The target, ATP synthase epsilon chain: MSLTLRVLAPDKSVFDDTVEEVILPSTTGLLGILPGHISMVTAIDIGVLKLRSSNGNWDSIALMGGFAEVESDDVTVLVNAAELGKSIDKATAEKEFEQAKAALNKLEDQAGNSADKLKAKESLNKARARSQAVGE

The starting antibody Fv: VH: EVQLVQSGAEVKKPGESLKISCKGSGYNFALAFLAWVRQMPGKGLEWMGMIFLALDATRYSPSFQGQVTISADKSITTAYLQWSSLKASDTAMYYCARYKGIGLTRLAYWGQGTLVTVSS VL: DIVMTQTPLSSPVTLGQPASISCRSSQSLVAKSGTTSLSWLQQRPGQPPRLLIYKASKRDSGVPDRFSGSGAGTDFTLKISRVEAEDVGVYYCMQNKDFTQTFGGGTKVEIK

Modelled complex:
């Protein structure tokens, strides 16, 4: 038995294949989805989706927030943006993560504009997700 | 129950602007794609484009890109189709339709249609 | 855009007899998952369209079992096993594989 996984951004399908397991970064925590899972809809955090393919290997997809639906072994994930971990350059992702950390640290040291801090926190979360999706 | 209620018929002249609406009801309306479909008199169906209301994200058929604007106000669960300058060739029935779930494979819910007539 | 071609343009049918409608796509509608993203719609005279079949062969809720869809790749068929008076209308195939979705030209079913 297997799941159908489809990961959609507004103007493209990022992933559309069968998988054996999906781990979703739900706003309520990580959710493991196997065949036979009950129907549900959940909000998706900025984070990493993990999937296990038929060959037993795990792959990752960086997600920039959105929603997921599980129904009858179909998992549909609709997000603002998504990137396959395999398509992300590791050195670039790590550099961008460190830059985002430094940028947020500078703003936290200043009296300031909470809108700028919120943007920096969101950028950090996105950079973290991309770095994590690449793996070690 | 999911329902899509469209605004009433319109009679317009070339060059006028128009904005027609599609109000949805039912649980989780904003968590789906909503499409606009044109049917010219005596002709078949044409997929114009769609919007995912939760993300305010749109996609247009190439034939309609730049010809119309699809938008939404999710606070009142309403989608819109808008022309800045109508042409006589815009005379048609316009349907809104909603995909079941958050996927794009099951276009299950349809509005009653809005007839737009553009003539001198 | 994926082009959808329907045949025949018109299908006059005797009540109680079967009807068969063909649809061909310019590209395969099968995803790597094996899902075939092809829908069939019915439009009765003066009414909005109604979904009959999605994913090539699955009936939408409330659709009678006399309607069945089949096919794979690029060639698809909608069958009505026994045509009833309320089945008069125009039938459309629709591809749901791409974000830019497209309809076939329609097939009119009428009682002769």
């Amino acid at each position: 038995m297997s799941l159908t996984l489809r990961v959609l951004a507004p103007d493209k399908s990022v992933f559309d294949d069968t998988v054996e397991e999906v781990i979703l970064p739900s706003t309520t925590g990580l959710l493991g989805i196997l065949p036979g899972h009950i129907s549900m809809v959940t909000a998706i955090d900025i984070g990493v989706l993990k999937l296990r393919s038929s060959n037993g290997n795990w792959d990752s997809i960086a997600l920039m927030g959105g929603f997921a639906e599980v129904e009858s072994d179909d998992v549909t994930v609709l997000v603002n943006a998504a990137e396959l971990g395999k398509s992300i350059d590791k050195a670039t992702a790590e550099k961008e993560f460190e830059q985002a950390k430094a940028a947020l640290n500078k703003l936290e040291d200043q009296a300031g504009n909470s809108a700028d801090k919120l943007k920096a926190k969101e950028s950090l979360n996105k950079a973290r997700a991309r770095s994590q999706a690449v793996g070690e | 129950e999911v329902q899509l209620v469209q605004s009433g018929a319109e009679v317009k002249k070339p060059g006028e602007s128009l904005k027609i609406s599609c109000k949805g009801s039912g649980y989780n309306f904003a968590l789906a794609f909503l499409a606009w479909v044109r049917q010219m008199p005596g002709k078949g169906l044409e997929w114009m484009g769609m919007i995912f209301l939760a993300l305010d994200a749109t996609r247009y058929s190439p034939s309609f890109q730049g010809q119309v604007t699809i938008s939404a106000d999710k606070s009142i669960t309403t989608a819109y189709l808008q022309w800045s300058s109508l042409k006589a060739s815009d005379t048609a029935m316009y349907y809104c339709a909603r995909y079941k779930g958050i996927g794009l494979t099951r276009l299950a819910y349809w509005g009653q249609g809005t007839l737009v007539t553009v003539s001198s | 855009d994926i082009v959808m071609t329907q045949t025949p343009l018109s299908s006059p049918v005797t009540l109680g007899q079967p009807a068969s409608i063909s649809c061909r796509s310019s590209q395969s509608l099968v995803a790597k998952s094996g899902t075939t993203s092809l829908s069939w719609l019915q439009q009765r005279p003066g009414q909005p369209p109604r979904l009959l079949i999605y994913k090539a062969s699955k009936r939408d809720s409330g659709v009678p079992d006399r309607f069945s869809g089949s096919g794979a790749g690029t060639d698809f068929t909608l069958k009505i096993s026994r045509v009833e008076a309320e089945d008069v209308g125009v039938y459309y195939c629709m591809q749901n594989k791409d974000f830019t979705q497209t309809f076939g030209g329609g097939t009119k079913v009428e009682i002769k």

The site lay across the target's strands and adjoining loops. VH covered hydrophobic Pro10, Phe67 and Leu78 and reached Glu69, while VL met acidic Asp16, Asp17 and Asp74 and the stretch from Leu8 to Ser13. Binder residues are marked VH or VL and numbered sequentially along each chain; unmarked residues are the target's. None of these antibodies was made or assayed, and all structures and binding effects were computed.

For the VH I102H mutant, predicted affinity fell sharply relative to the start. In CDR-H3, the isoleucine had rested against Ala68, Glu69 and Thr76, with a backbone hydrogen bond to Glu69. The mutant could not be placed reliably, so a poor fit of the polar ring was only an inference.

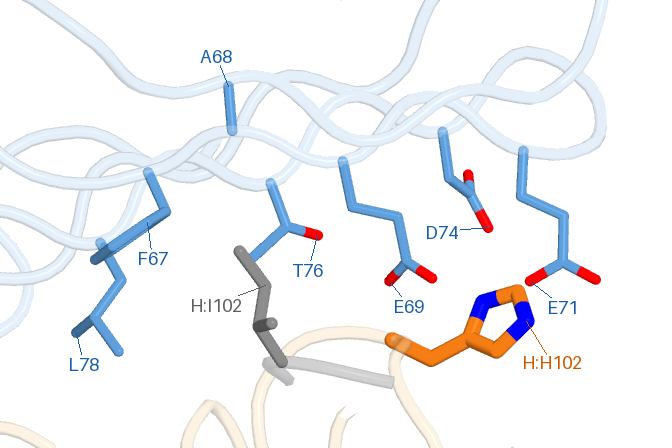
VH I102H is laid onto the earlier design's pose near Ala68, Glu69 and Thr76, with the old side chain gray, the new one orange and target residues blue. In every panel, a dashed line is a polar contact in that particular model; the text counts only contacts that most of the models share.

The VL S33Y mutant was compared with the start, and its predicted binding was judged far worse. This CDR-L1 serine had hydrogen-bonded to Asp16 and touched Asp17. No dependable structure emerged with tyrosine, whose ring may have needed more room than the site offered.

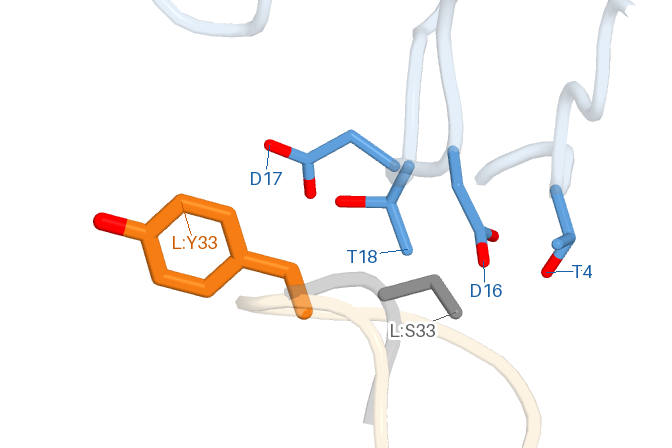
VL S33Y is shown with Thr4, Asp16, Asp17 and Thr18.

Judged against the start, VL S37Y conferred improved predicted binding and was kept. The serine, also in CDR-L1, had made no lasting contact, whereas tyrosine lay against Arg6 and Asp16 and hydrogen-bonded to both. Its length apparently bridged a gap. Nearby, VL Ala31 now met Asp16, VL Ser33 met Thr4, and VL Lys97 gained a backbone hydrogen bond to Arg6.

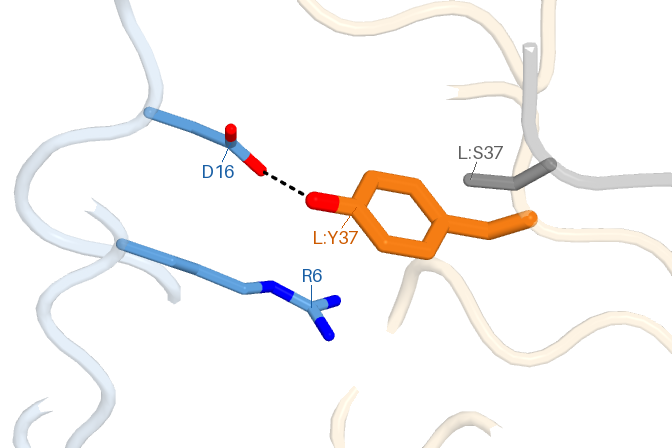
VL S37Y is shown with Arg6 and Asp16.

For VL S33Y in this new background, computed affinity dropped far below that of the best design so far. The serine had been nestled against Thr4 and Asp17, and the mutant again lacked a trustworthy pose. The repeat suggested that the difficulty lay in the position itself.

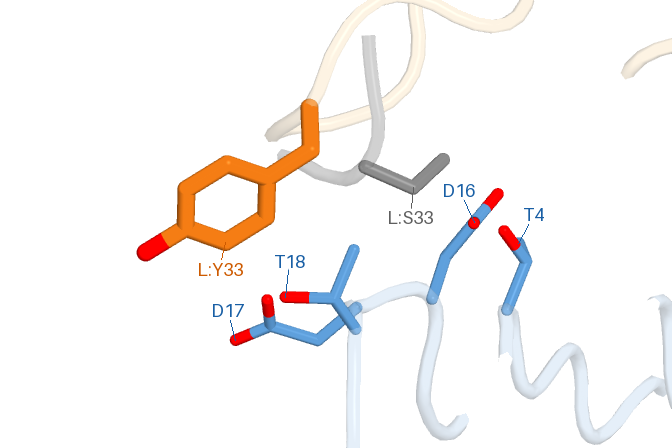
VL S33Y appears beside Thr4, Asp16, Asp17 and Thr18.

The VH L31K mutant was weighed against the best design so far, and its modelled binding was about equivalent. The CDR-H1 leucine had leaned on Phe67, which lysine only grazed. VH Leu55 gained contact with Leu78 as VH Ile102 lost it, and VL Phe99 met Lys12. These shifts may have balanced out, and leucine stayed.

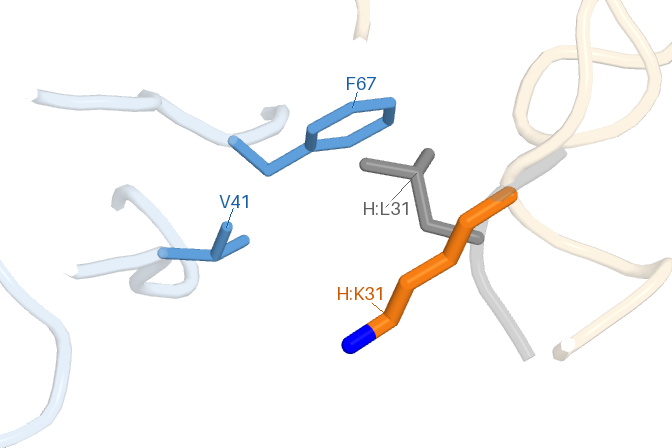
VH L31K is shown with Val41 and Phe67.

Against the best design so far, VL Y37E conferred diminished predicted binding. Glutamate formed a salt bridge with Arg6 but gave up the ring's packing and the bond to Asp16, a carboxylate it may have repelled. VL Ala31 also left Asp16, and VL Lys97 lost its bond to Arg6. Pairing charges seemed a poor substitute for engaging both target residues.

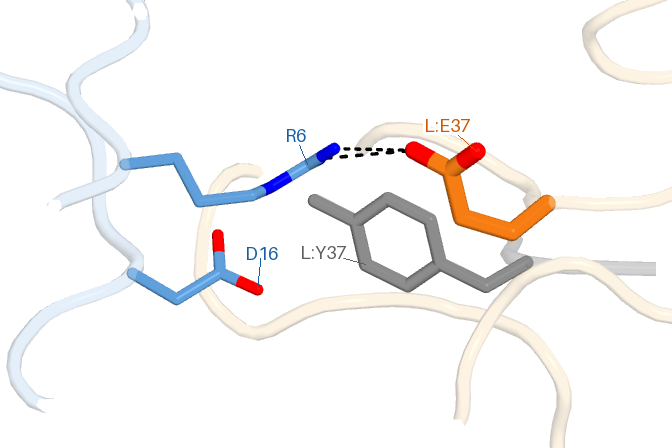
VL Y37E is shown with Arg6 and Asp16.

For the VH I102L mutant, predicted affinity rose, and the swap was carried forward. In the preceding model, isoleucine had touched Phe67, Ala68, Glu69, Thr76 and Leu78 but no longer made its backbone hydrogen bond. Leucine concentrated on Glu69 and formed that bond. Moving the side chain's branch away from the backbone may have let the loop sit better against the strand.

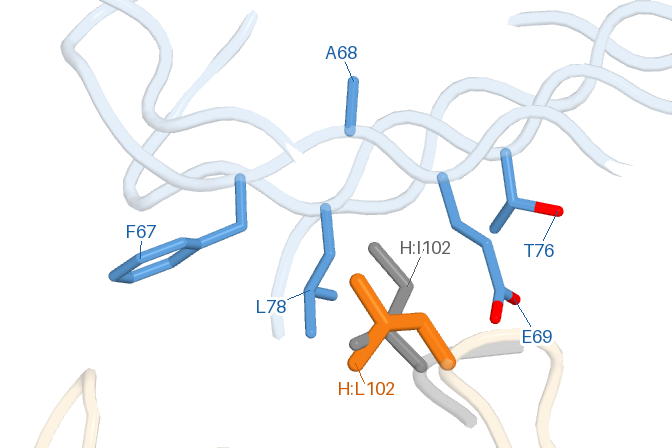
VH I102L is shown with Phe67, Ala68, Glu69, Thr76 and Leu78.

The VL K55H mutant was set against this new best design, and its computed binding was worse. The CDR-L2 lysine had formed a salt bridge with Asp74, while histidine held no persistent contact. Shorter and mostly neutral, it probably lacked both the reach and the charge.

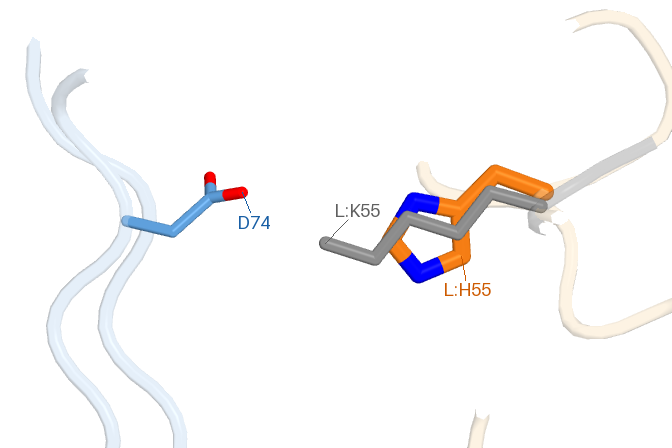
VL K55H is shown with Asp74.

Judged against the best design so far, VH L55N weakened predicted binding. The CDR-H2 leucine had lain across Leu78, Val79 and Asn80. Asparagine exchanged that packing for a hydrogen bond to Asn80, and VH Phe52 reached Phe67. Neither gain appeared to repay the loss of nonpolar contact.

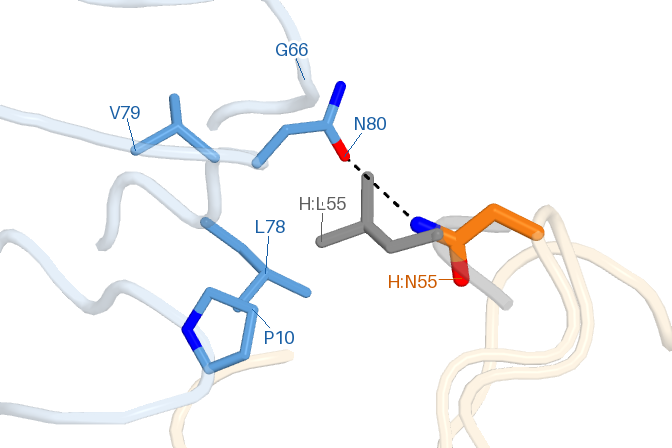
VH L55N is shown with Pro10, Leu78, Val79 and Asn80.

For the VH A54G mutant, expected affinity stayed about level, and alanine was retained. Removing this CDR-H2 methyl group left little contact with Phe67, but VH Phe52 came against the same ring, perhaps compensating.

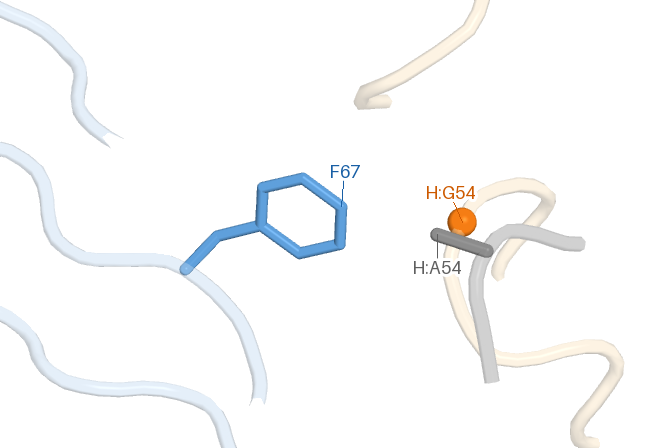
VH A54G is shown with Phe67.

The VL F99L mutant was compared with the best design so far; its predicted binding was better, and it was adopted. The CDR-L3 phenylalanine had covered Leu8, Ala9, Pro10 and Lys12, whereas leucine sat against Asp11 and Lys12. Meanwhile VH Phe52 gained contact with Pro10, VH Leu104 with Leu8, and VH Leu102 with Ala68. The smaller side chain may have allowed the VH loops to settle closer.

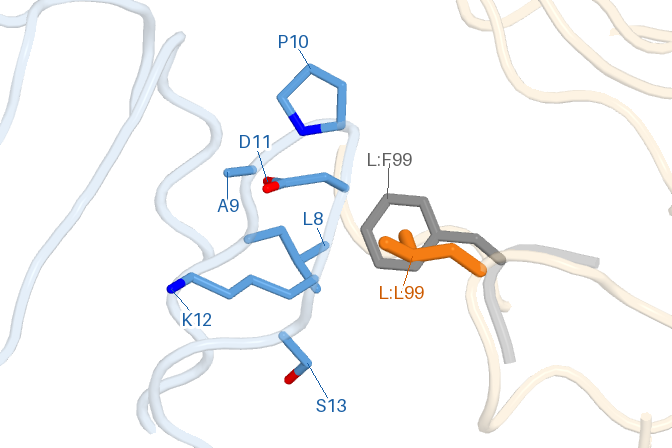
VL F99L is shown with the stretch from Leu8 to Ser13.

Judged against that design, VH F33T improved modelled binding and was also kept. The CDR-H1 phenylalanine had pressed on Leu78, which threonine scarcely reached. VH Leu102 lost contact with Thr76, and VH Gly103 lost a backbone hydrogen bond to Arg6. These losses did not explain the gain.

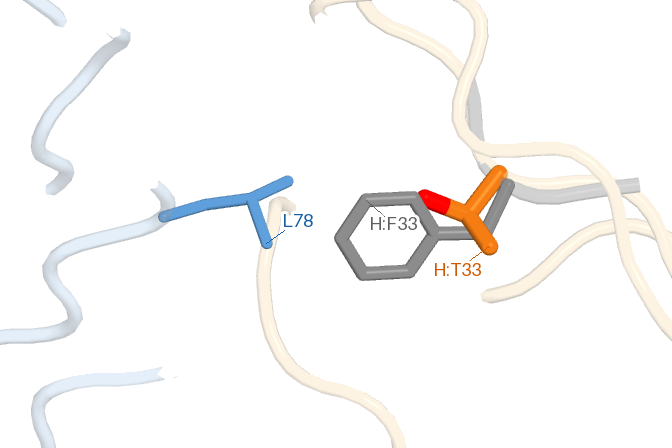
VH F33T is shown with Leu78.

For the VL N96L mutant, predicted affinity remained about that of the best design so far, and the swap was set aside. Asparagine and leucine alike only brushed Arg6 from CDR-L3, so the added hydrophobicity apparently found little to bury.

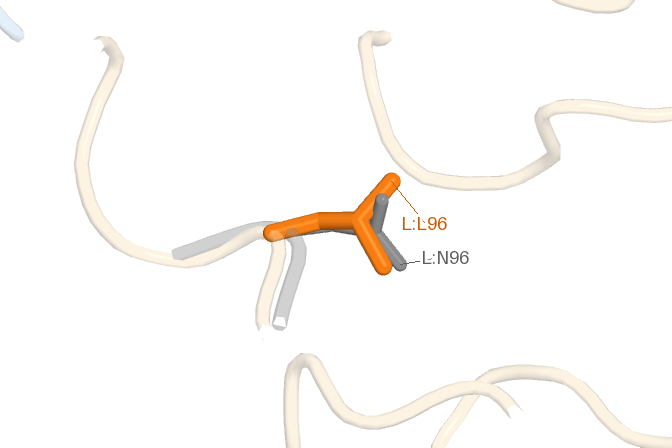
VL N96L is shown with no target residue near enough to draw.

The VL N96T mutant was assessed against the same design, and its computed binding was judged roughly equivalent. Threonine, too, merely skimmed Arg6, consistent with a position at the margin of the interface. Asparagine remained.

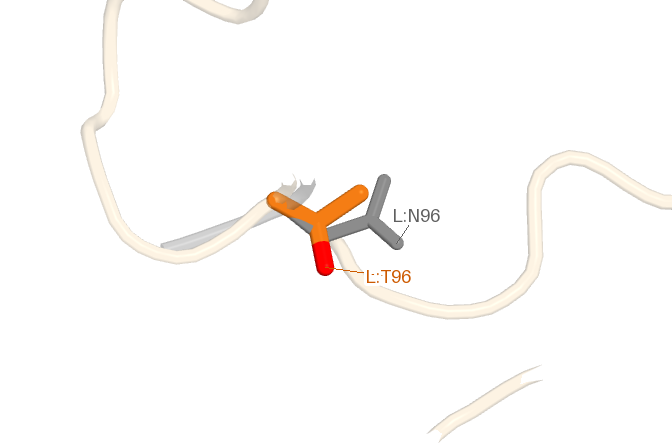
VL N96T is shown with no target residue in drawing range.

Against the best design so far, VH G101Q conferred no clear change in predicted binding and was not taken up. The CDR-H3 glycine had hardly met Glu69; glutamine lay against it and hydrogen-bonded to Glu71. The cost of ordering a long polar side chain may have offset these contacts.

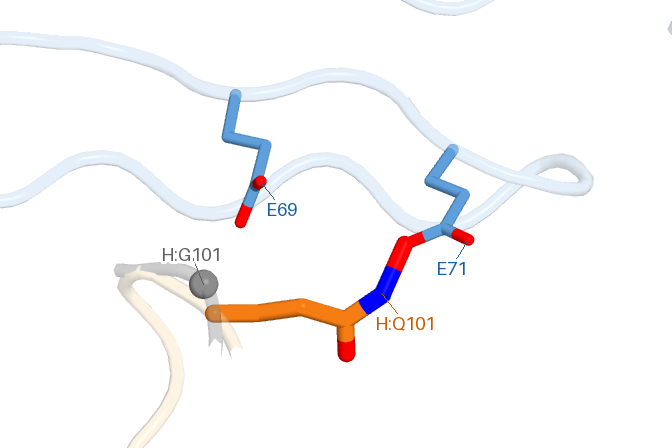
VH G101Q is shown with Glu69 and Glu71.

The best design overall carried VH F33T + VH I102L + VL S37Y + VL F99L and was predicted to bind far better than the start, with a confidently modelled interface.

Its sequence: VH: EVQLVQSGAEVKKPGESLKISCKGSGYNFALATLAWVRQMPGKGLEWMGMIFLALDATRYSPSFQGQVTISADKSITTAYLQWSSLKASDTAMYYCARYKGLGLTRLAYWGQGTLVTVSS VL: DIVMTQTPLSSPVTLGQPASISCRSSQSLVAKSGTTYLSWLQQRPGQPPRLLIYKASKRDSGVPDRFSGSGAGTDFTLKISRVEAEDVGVYYCMQNKDLTQTFGGGTKVEIK

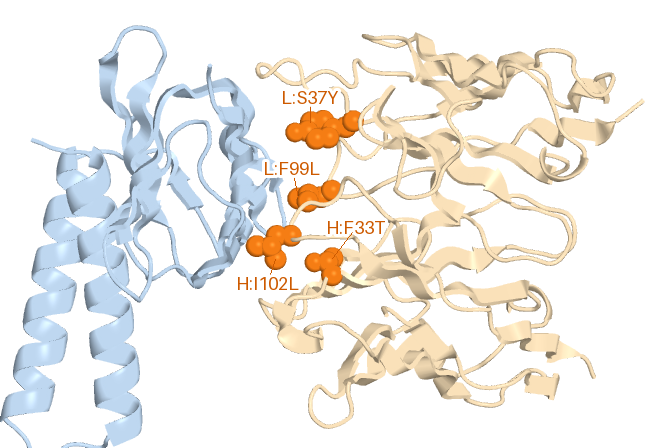
The whole final complex is shown with the target pale blue, the binder pale orange and the side chains that differ from the start as orange spheres.

On the polar side of this target, the predictions favored tyrosine at VL 37 to span Arg6 and Asp16, a small serine at VL 33 beside Asp16 and Asp17, and lysine at VL 55 to reach Asp74. Elsewhere they favored leucine: at VH 55 over Leu78 and Val79, at VH 102 with a backbone bond to Glu69, and at VL 99 against Asp11 and Lys12. Threonine was preferred at VH 33, for reasons unclear. VH Phe52 on Pro10 and Leu78, and VH Arg59 bonded to the backbone of Pro10 and Asp11, also belonged to the final interface but were never varied, while VH 31, VH 54, VH 101 and VL 96 tolerated the swaps tried.

The predictions argued most strongly against tyrosine at VL 33 and histidine at VH 102, and also against glutamate at VL 37, histidine at VL 55 and asparagine at VH 55. Neither a larger side chain nor a new polar bond was enough in itself to raise predicted affinity; each had to be weighed against what it displaced.